# Mutating a minibinder against Roseomonas Hcp

The target was Hcp, the type VI secretion system tube protein from Roseomonas.

Target sequence: MPILLVIAGVTGNCAIAGYEDWLALNDFSWGGTRGTLQQRTAENRSISTLAVAPQLRAIKLSRESDDLTPDLWTLMLSMSKKWMEVIWLRTGTDGPTPYLKLTLENALITSMGEAAEGGSPVETITITYEKLTLTVINVGNDFGGAQDVVTYDLPGARRA

Starting minibinder: GKQVFRFEANGKTIRITIRQSRNSKGHWDVKVRIEVEDDDGDEDVRNVNFNDLDAGDSETFDFRLGDFTFTVSADVSDKDGKLINEITIEFAQ

Predicted complex (target, then binder):
Amino acid sequence: MPILLVIAGVTGNCAIAGYEDWLALNDFSWGGTRGTLQQRTAENRSISTLAVAPQLRAIKLSRESDDLTPDLWTLMLSMSKKWMEVIWLRTGTDGPTPYLKLTLENALITSMGEAAEGGSPVETITITYEKLTLTVINVGNDFGGAQDVVTYDLPGARRA
Amino acid sequence: GKQVFRFEANGKTIRITIRQSRNSKGHWDVKVRIEVEDDDGDEDVRNVNFNDLDAGDSETFDFRLGDFTFTVSADVSDKDGKLINEITIEFAQ
Repeated sequence: MPILLVIAGVTGNCAIAGYEDWLALNDFSWGGTRGTLQQRTAENRSISTLAVAPQLRAIKLSRESDDLTPDLWTLMLSMSKKWMEVIWLRTGTDGPTPYLKLTLENALITSMGEAAEGGSPVETITITYEKLTLTVINVGNDFGGAQDVVTYDLPGARRA
Repeated sequence: GKQVFRFEANGKTIRITIRQSRNSKGHWDVKVRIEVEDDDGDEDVRNVNFNDLDAGDSETFDFRLGDFTFTVSADVSDKDGKLINEITIEFAQ
């Protein structure tokens, strides 16, 4: 199912009708690790773990590099904060239908990497944000045949 | 339906569980549970319920949980004869 990104002020190139201003993604990861510092003063023993000021988890994306790549590099290098949104589409009776949305306010591209492994170049993008809004969209009773438990887990340092 | 989202912010694990279904009137019932858990296993929990939502209904709850401010809303609309339920969870530190 497609995952799309829109960035305020960036005209996308997605081929999906109705989403032409969007950028298609290959992969999406929402997570991170709380920063910690450990000091060791004796063999096999840590004295302290200092909690670094907590940070909201960065979002990691991948996409195929294309003619929009320079615009994304410009956003990162200029430290431009933008409104951004990520949507998940599923097949619906009336065409592609969003079912999950992440809205990012004052979002910033903090890193980009390019890799070409035997084919089309792929870029990885890390995005931070000041505010995140999660929107879950349901249409009717239909979740594609009744089983509707969906779990979105992010890799983390600790869990209960 | 049940959906579970887990992520980390401010060194805490946030788990959001959304349960939603249509009731006998064909309206939406929604239960949202938000859990904020630190590394020590201490847990703060809030449950939010939206009952009997029909087209045009909109309800919003604002609250703090742990170090976060949460805004949880449900908006129900009619699109081409289908009752759409949109659940929005906004959080900030």

All structures and effects described here were predicted by computation, and none was checked by experiment.

## Phenylalanine in place of Asn10, tyrosine in place of Phe91

Binder Asn10 lay against target Pro54, while binder Phe91 touched target Leu132 and shared a backbone hydrogen bond with it. The candidate carrying both mutations ranked worse than the starting design. It had no reliably modelled position on the target, so neither mutation could be singled out.

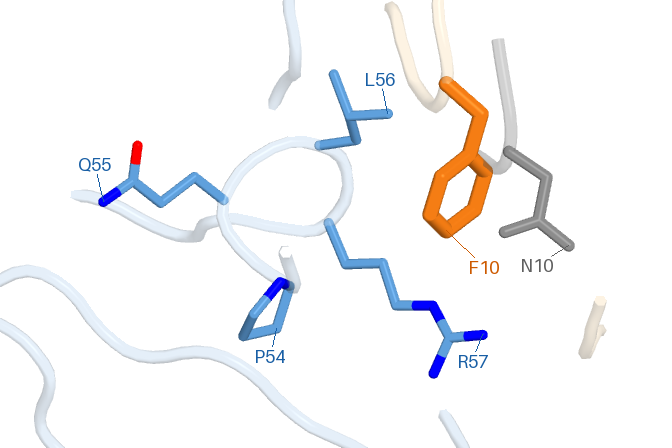
Phenylalanine in place of binder Asn10 near target Pro54, Leu56 and Arg57, with the old side chain gray, the new one orange and target residues blue. In every panel, a dashed line is a polar contact in that particular model; a bond that most other predictions lack is treated as absent in the text.

## Proline in place of Glu8

Glu8, in the binder's first strand, formed a salt bridge with target Arg57. The calculation favored proline here, and the mutation was kept. Its ring rested against target Trp30 and Arg57, suggesting that nonpolar contact was worth more than the charge pair.

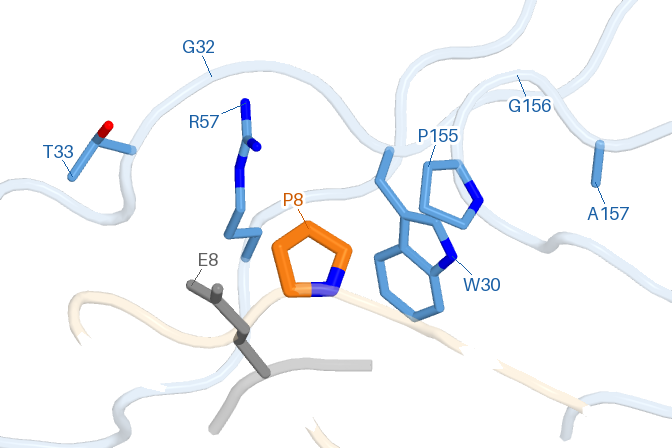
Proline in place of binder Glu8, with target Trp30, Gly32 and Arg57.

## Arginine in place of Ser21

Ser21, in the binder's second strand, had no lasting contact with the target. Arginine scored above the best design so far and was carried forward. It made no lasting contact either. Binder Glu90 was no longer near the similarly charged target Glu105, so any benefit may have been indirect.

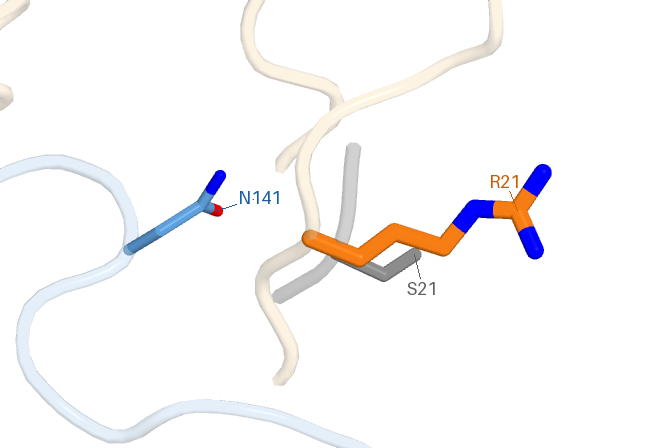
Arginine in place of binder Ser21, with target Asn141.

## Threonine in place of Ile87

Ile87, in the binder's seventh strand, was hydrogen-bonded through its backbone to target Val136. Threonine was expected to hurt and was dropped. The backbone bond survived, but binder Glu90 again approached target Glu105. That repulsion may have contributed, although the contacts gave no clear cause.

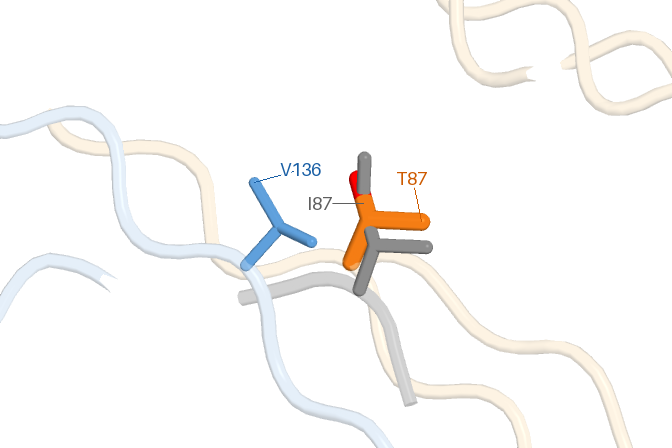
Threonine in place of binder Ile87, with target Val136.

## Phenylalanine in place of Ile87

Another mutation at binder Ile87 put an aromatic side chain opposite its backbone partner, target Val136. This candidate ranked far worse, and isoleucine stayed. No dependable binding arrangement emerged, perhaps because the ring was too bulky for the paired strands.

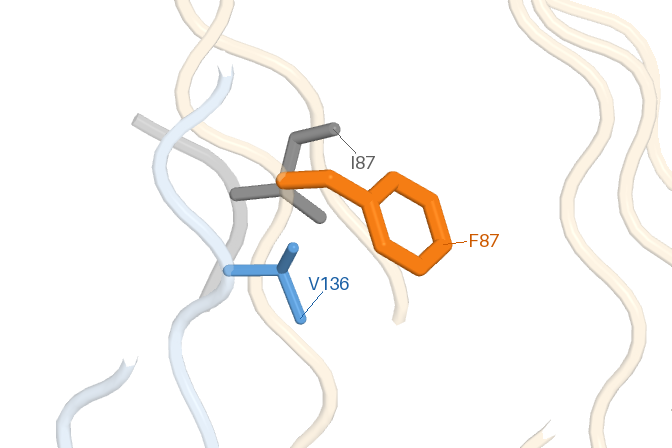
Phenylalanine in place of binder Ile87, with target Val136.

## Lysine in place of Gln20

Gln20, in the binder's second strand, touched target Asn138 and hydrogen-bonded to it. Lysine was strongly disfavored by the calculation and was discarded. It preserved both interactions, but binder Phe7 lost contact with target Leu132 and Leu134. The long, charged side chain may have unsettled hydrophobic packing farther along the interface.

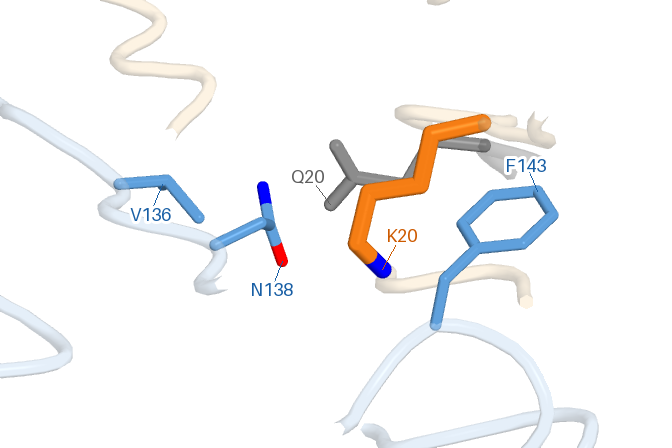
Lysine in place of binder Gln20, with target Val136, Asn138 and Phe143.

## Serine in place of Gln20, methionine in place of Phe91

Binder Gln20 still bonded to target Asn138, and binder Phe91 now touched target Leu56 as well as Leu132. Together the mutations were predicted to boost binding, and both were adopted. Ser20 only grazed target Asn138, while Met91 kept the backbone bond and side-chain contact with target Leu132. The glutamine's hydrogen bond thus appeared dispensable, though the gain could not be assigned to either mutation.

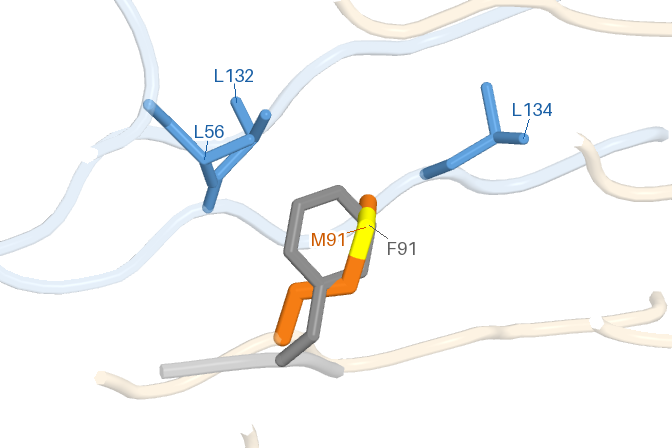
Methionine in place of binder Phe91, with target Leu56, Leu132 and Leu134.

## Leucine in place of Ile16

Ile16, in the binder's second strand, made no persistent target contact. Leucine scored far below the best design so far and was rejected. It brushed target Leu134, while binder Phe7 lost its hold on target Leu132 and Leu134. Moving the side chain's branch point may have disturbed neighboring packing, and isoleucine also generally suits strands better.

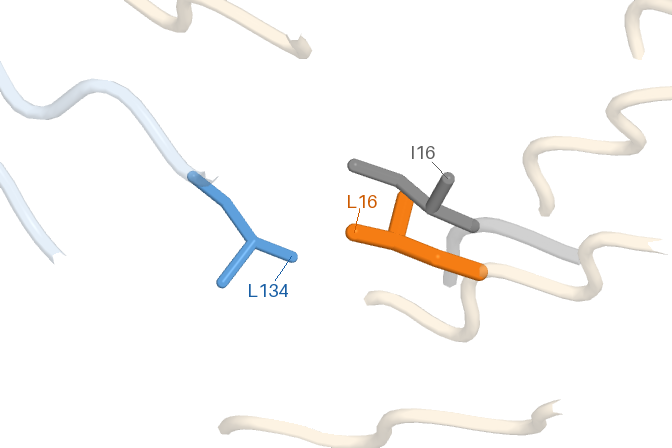
Leucine in place of binder Ile16, with target Leu134.

## Tyrosine in place of Lys2, methionine in place of Phe7

Binder Lys2 touched target Val149 and made backbone bonds to target Asp148 and Val150. Binder Phe7 nestled among target Trp30, Leu102, Leu132, Leu134 and Leu154. The pair was predicted to diminish binding and was set aside. Tyr2 lost the bond to target Asp148, and Met7 reached only target Trp30 and Leu132. Methionine probably filled this hydrophobic patch less well, but either loss could have mattered.

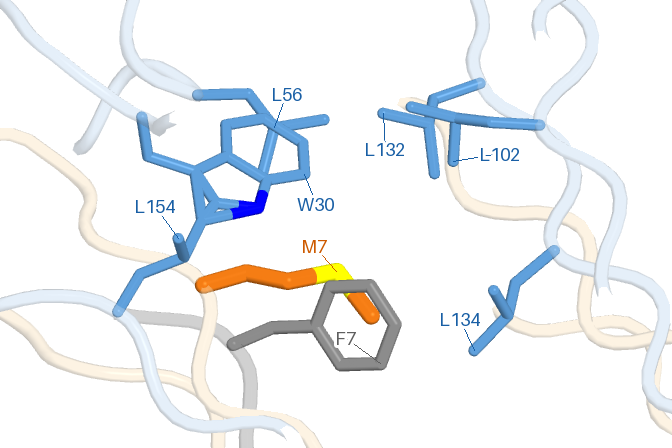
Methionine in place of binder Phe7, with target Trp30, Leu102, Leu132, Leu134 and Leu154.

## Glutamine in place of Glu86, leucine in place of Ile89

In the binder's seventh strand, Glu86 leaned on target Ile137 and Ile89 made a backbone bond to target Leu134. The calculation heavily disfavored this candidate, so neither mutation was kept. Gln86 added contact with target Thr135, and Leu89 pressed against target Leu134. However, binder Phe7 again lost target Leu132 and Leu134, and binder Pro8 lost a backbone bond to target Arg57. The new contacts may have come at the expense of better ones.

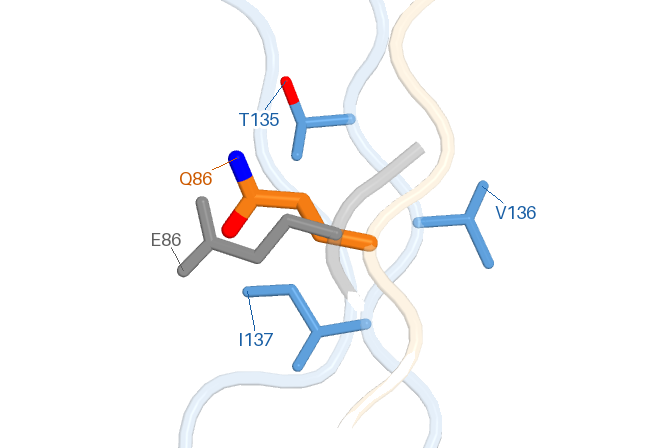
Glutamine in place of binder Glu86, with target Thr135, Val136 and Ile137.

## Glutamate in place of Arg6

Binder Arg6 had a salt bridge with target Asp153 and a backbone bond to target Tyr152. With the charge reversed, the candidate ranked about level with the best design so far, which was retained. Glu6 made neither interaction and sat near the negative target Asp153. New contacts may have compensated, including a hydrogen bond from binder Gln3 to target Asn138 and a salt bridge from binder Asp39 to target Arg34.

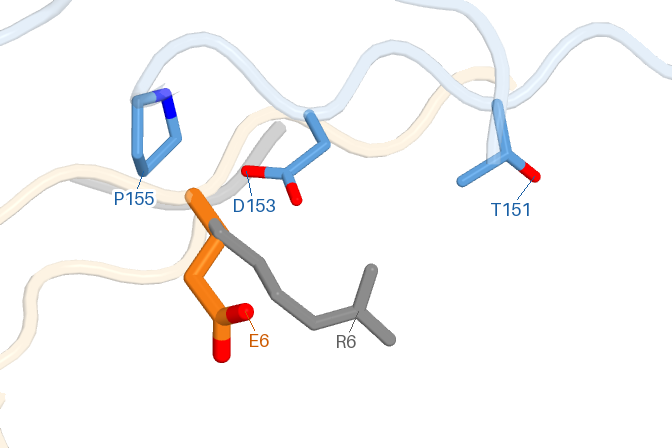
Glutamate in place of binder Arg6, with target Thr151, Asp153 and Pro155.

## Lysine in place of Asp80

Binder Asp80, in a loop, had started near target Asp94 but by now had no regular target contact. Lysine left predicted binding essentially unchanged and was not adopted. It found no stable partner, which suggested that charge mattered little here.

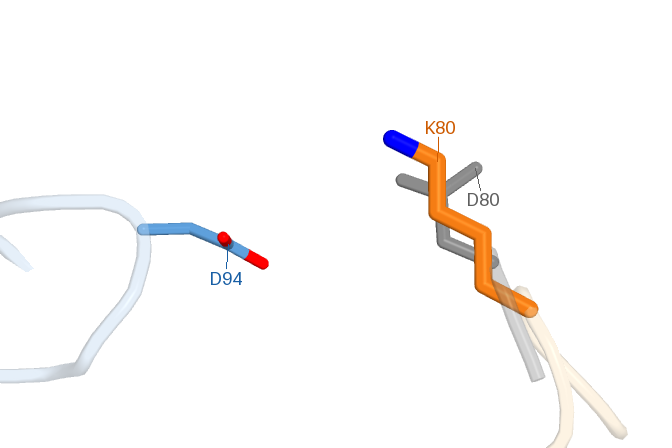
Lysine in place of binder Asp80, with target Asp94.

## Proline in place of Lys2, glutamate in place of Arg6, threonine in place of Ile87

All three binder residues made backbone bonds: Lys2 to target Asp148 and Val150, Arg6 to target Tyr152, and Ile87 to target Val136. Arg6 also retained its salt bridge with target Asp153. The combination ranked better and became the best design so far.

The binder shifted on the target. Pro2 and Glu6 made only glancing contacts, and binder Val4 lost its backbone bonds to target Val150 and Tyr152, while Thr87 stayed bonded to target Val136. Binder Pro8 gained contact with target Gly32, binder Asn10 with target Arg57, and binder Trp28 with target Val139. Proline lacks a backbone NH and may have helped release the old pairing, but it was never tried alone. Since Glu6 alone had been neutral and Thr87 alone unfavorable, their effects seemed to depend on context.

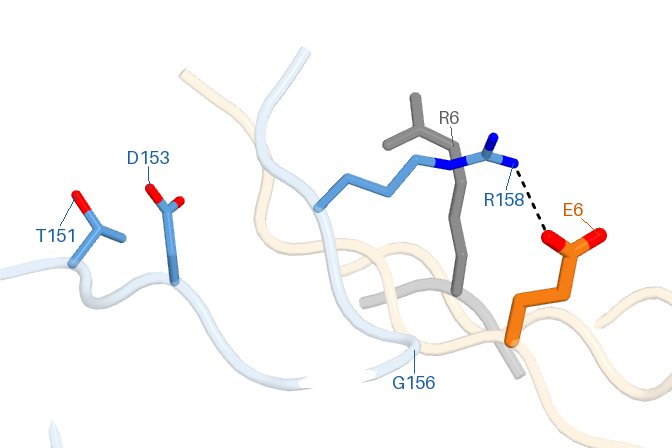
Glutamate in place of binder Arg6, with target Thr151, Asp153, Gly156 and Arg158.

## Glutamate in place of Gln3

Gln3, in the binder's first strand, lay against target Thr151. The calculation was nearly indifferent to glutamate, so glutamine remained. Glu3 touched target Tyr152 instead, apparently an even exchange.

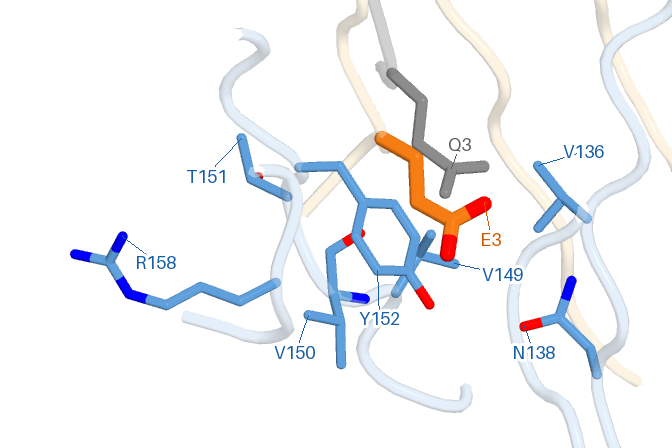
Glutamate in place of binder Gln3, with target Asn138, Thr151 and Tyr152.

## Lysine in place of Glu86, leucine in place of Ala92

Binder Glu86 touched target Ile137, and binder Ala92 touched target Lys131. This candidate scored below the best design so far and was abandoned. Both new side chains kept those partners, but hydrogen bonds vanished between binder Thr88 and target Thr135 and between binder Gln93 and target Arg57. One or both mutations may have disturbed the strand's fit.

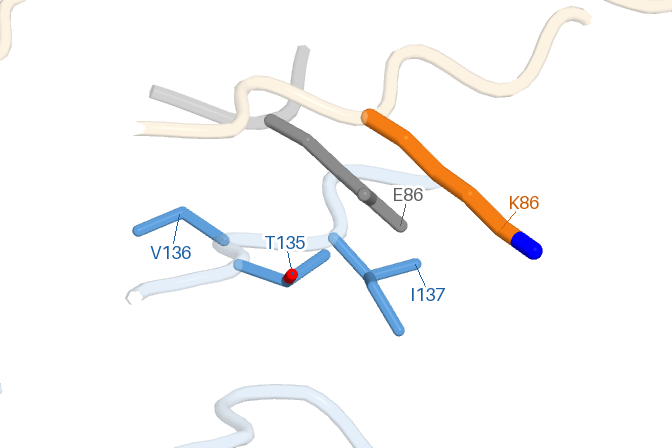
Lysine in place of binder Glu86, with target Thr135, Val136 and Ile137.

## Aspartate in place of Thr13, histidine in place of Thr88

Binder Thr13 hydrogen-bonded to target Arg34, and binder Thr88 to target Thr135. These mutations were expected to help, and both were carried forward. Asp13 formed a salt bridge with target Arg34, while His88 kept the bond to target Thr135 and also rested against it. Binder Asn10 gained a backbone bond to target Leu56. Charge pairing and fuller packing were both plausible causes, and no candidate separated them.

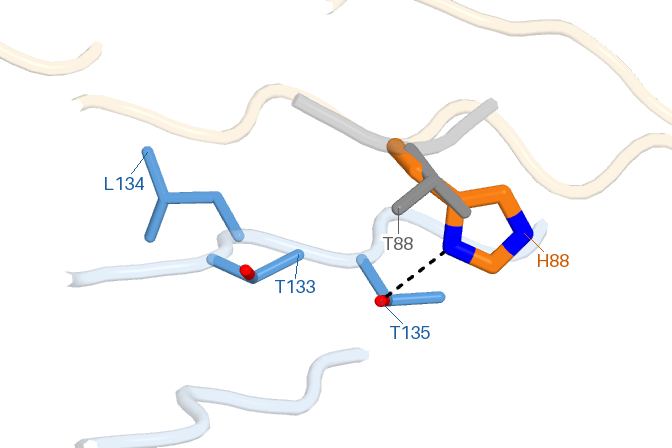
Histidine in place of binder Thr88, with target Thr133, Leu134 and Thr135.

## Arginine in place of Lys25, alanine in place of Asp38

Binder Lys25 skimmed target Gly145 from a loop, and binder Asp38 had a backbone-mediated hydrogen bond with target Arg34. The candidate scored about the same and was not taken further. Neither new residue held a target contact, but binder Asp13 gained a salt bridge with target Arg158, possibly offsetting the losses.

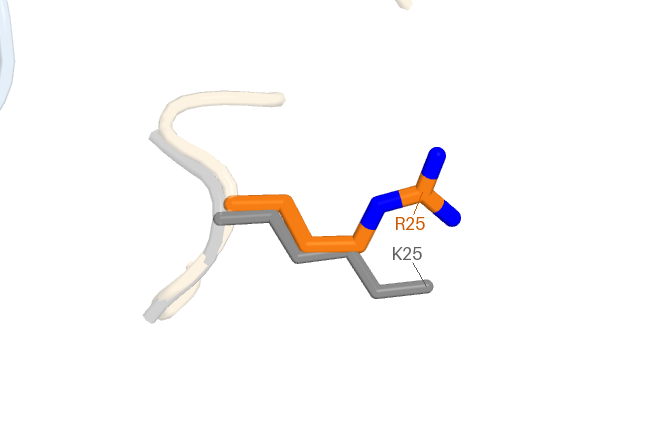
Arginine in place of binder Lys25, with no target residue close enough to be drawn.

## Histidine in place of Asp39

Binder Asp39, in a loop, lightly touched target Arg34 and Gly35. Histidine was predicted to make little difference, and aspartate stayed. His39 settled against target Arg34, but this contact seemed to add little.

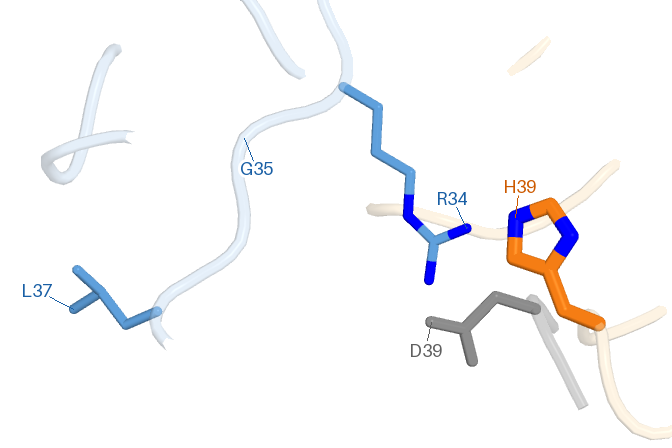
Histidine in place of binder Asp39, with target Arg34, Gly35 and Leu37.

## The resulting design

The best design overall carried Pro2, Glu6, Pro8, Asp13, Ser20, Arg21, Thr87, His88 and Met91. It ranked far better than the starting design, and its interface was predicted with confidence.

Final sequence: GPQVFEFPANGKDIRITIRSRRNSKGHWDVKVRIEVEDDDGDEDVRNVNFNDLDAGDSETFDFRLGDFTFTVSADVSDKDGKLINETHIEMAQ

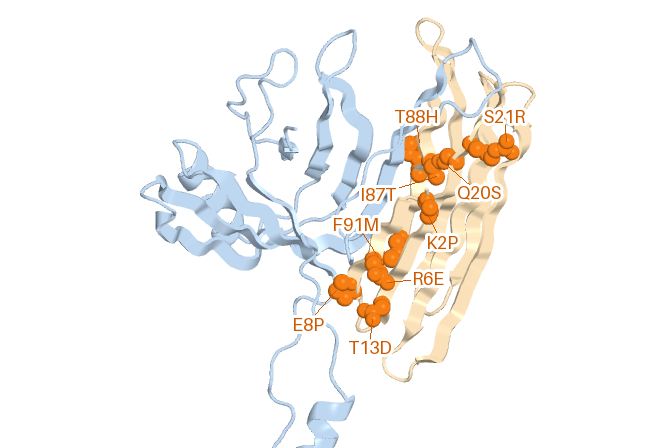
The final complex, with the target pale blue, the binder pale orange and side chains that differ from the start as orange spheres.

## What the predictions favored against Hcp

The predictions favored a binder strand paired along the target's strand edge. Binder Leu83, Asn85, Thr87, Ile89 and Met91 made backbone bonds to target Gly140, Asn138, Val136, Leu134 and Leu132, respectively. The original pairing near target Val150 and Tyr152 could be given up.

Beside the paired strands, the favored designs offered nonpolar side chains. Binder Phe5 covered target Leu100, Leu134, Val136 and Leu154, binder Phe7 met target Trp30, and binder Ile18 and Trp28 met target Val136 and Val139. Proline was preferred to glutamate at binder position 8. Among the polar contacts, the best design paired an acid at binder position 13 with target Arg34, Asn10 with target Arg57, and His88 with target Thr135, although none was shown to help on its own.

The clearest mutations to avoid were phenylalanine at binder position 87, lysine at 20, leucine at 16, and glutamine at 86 combined with leucine at 89. Reversing the charge at binder position 80 or removing it at 39 brought no predicted gain. Several of the poorest candidates kept or added local contacts while loosening those of binder Phe7, so the predictions favored preserving the fit of the whole interface.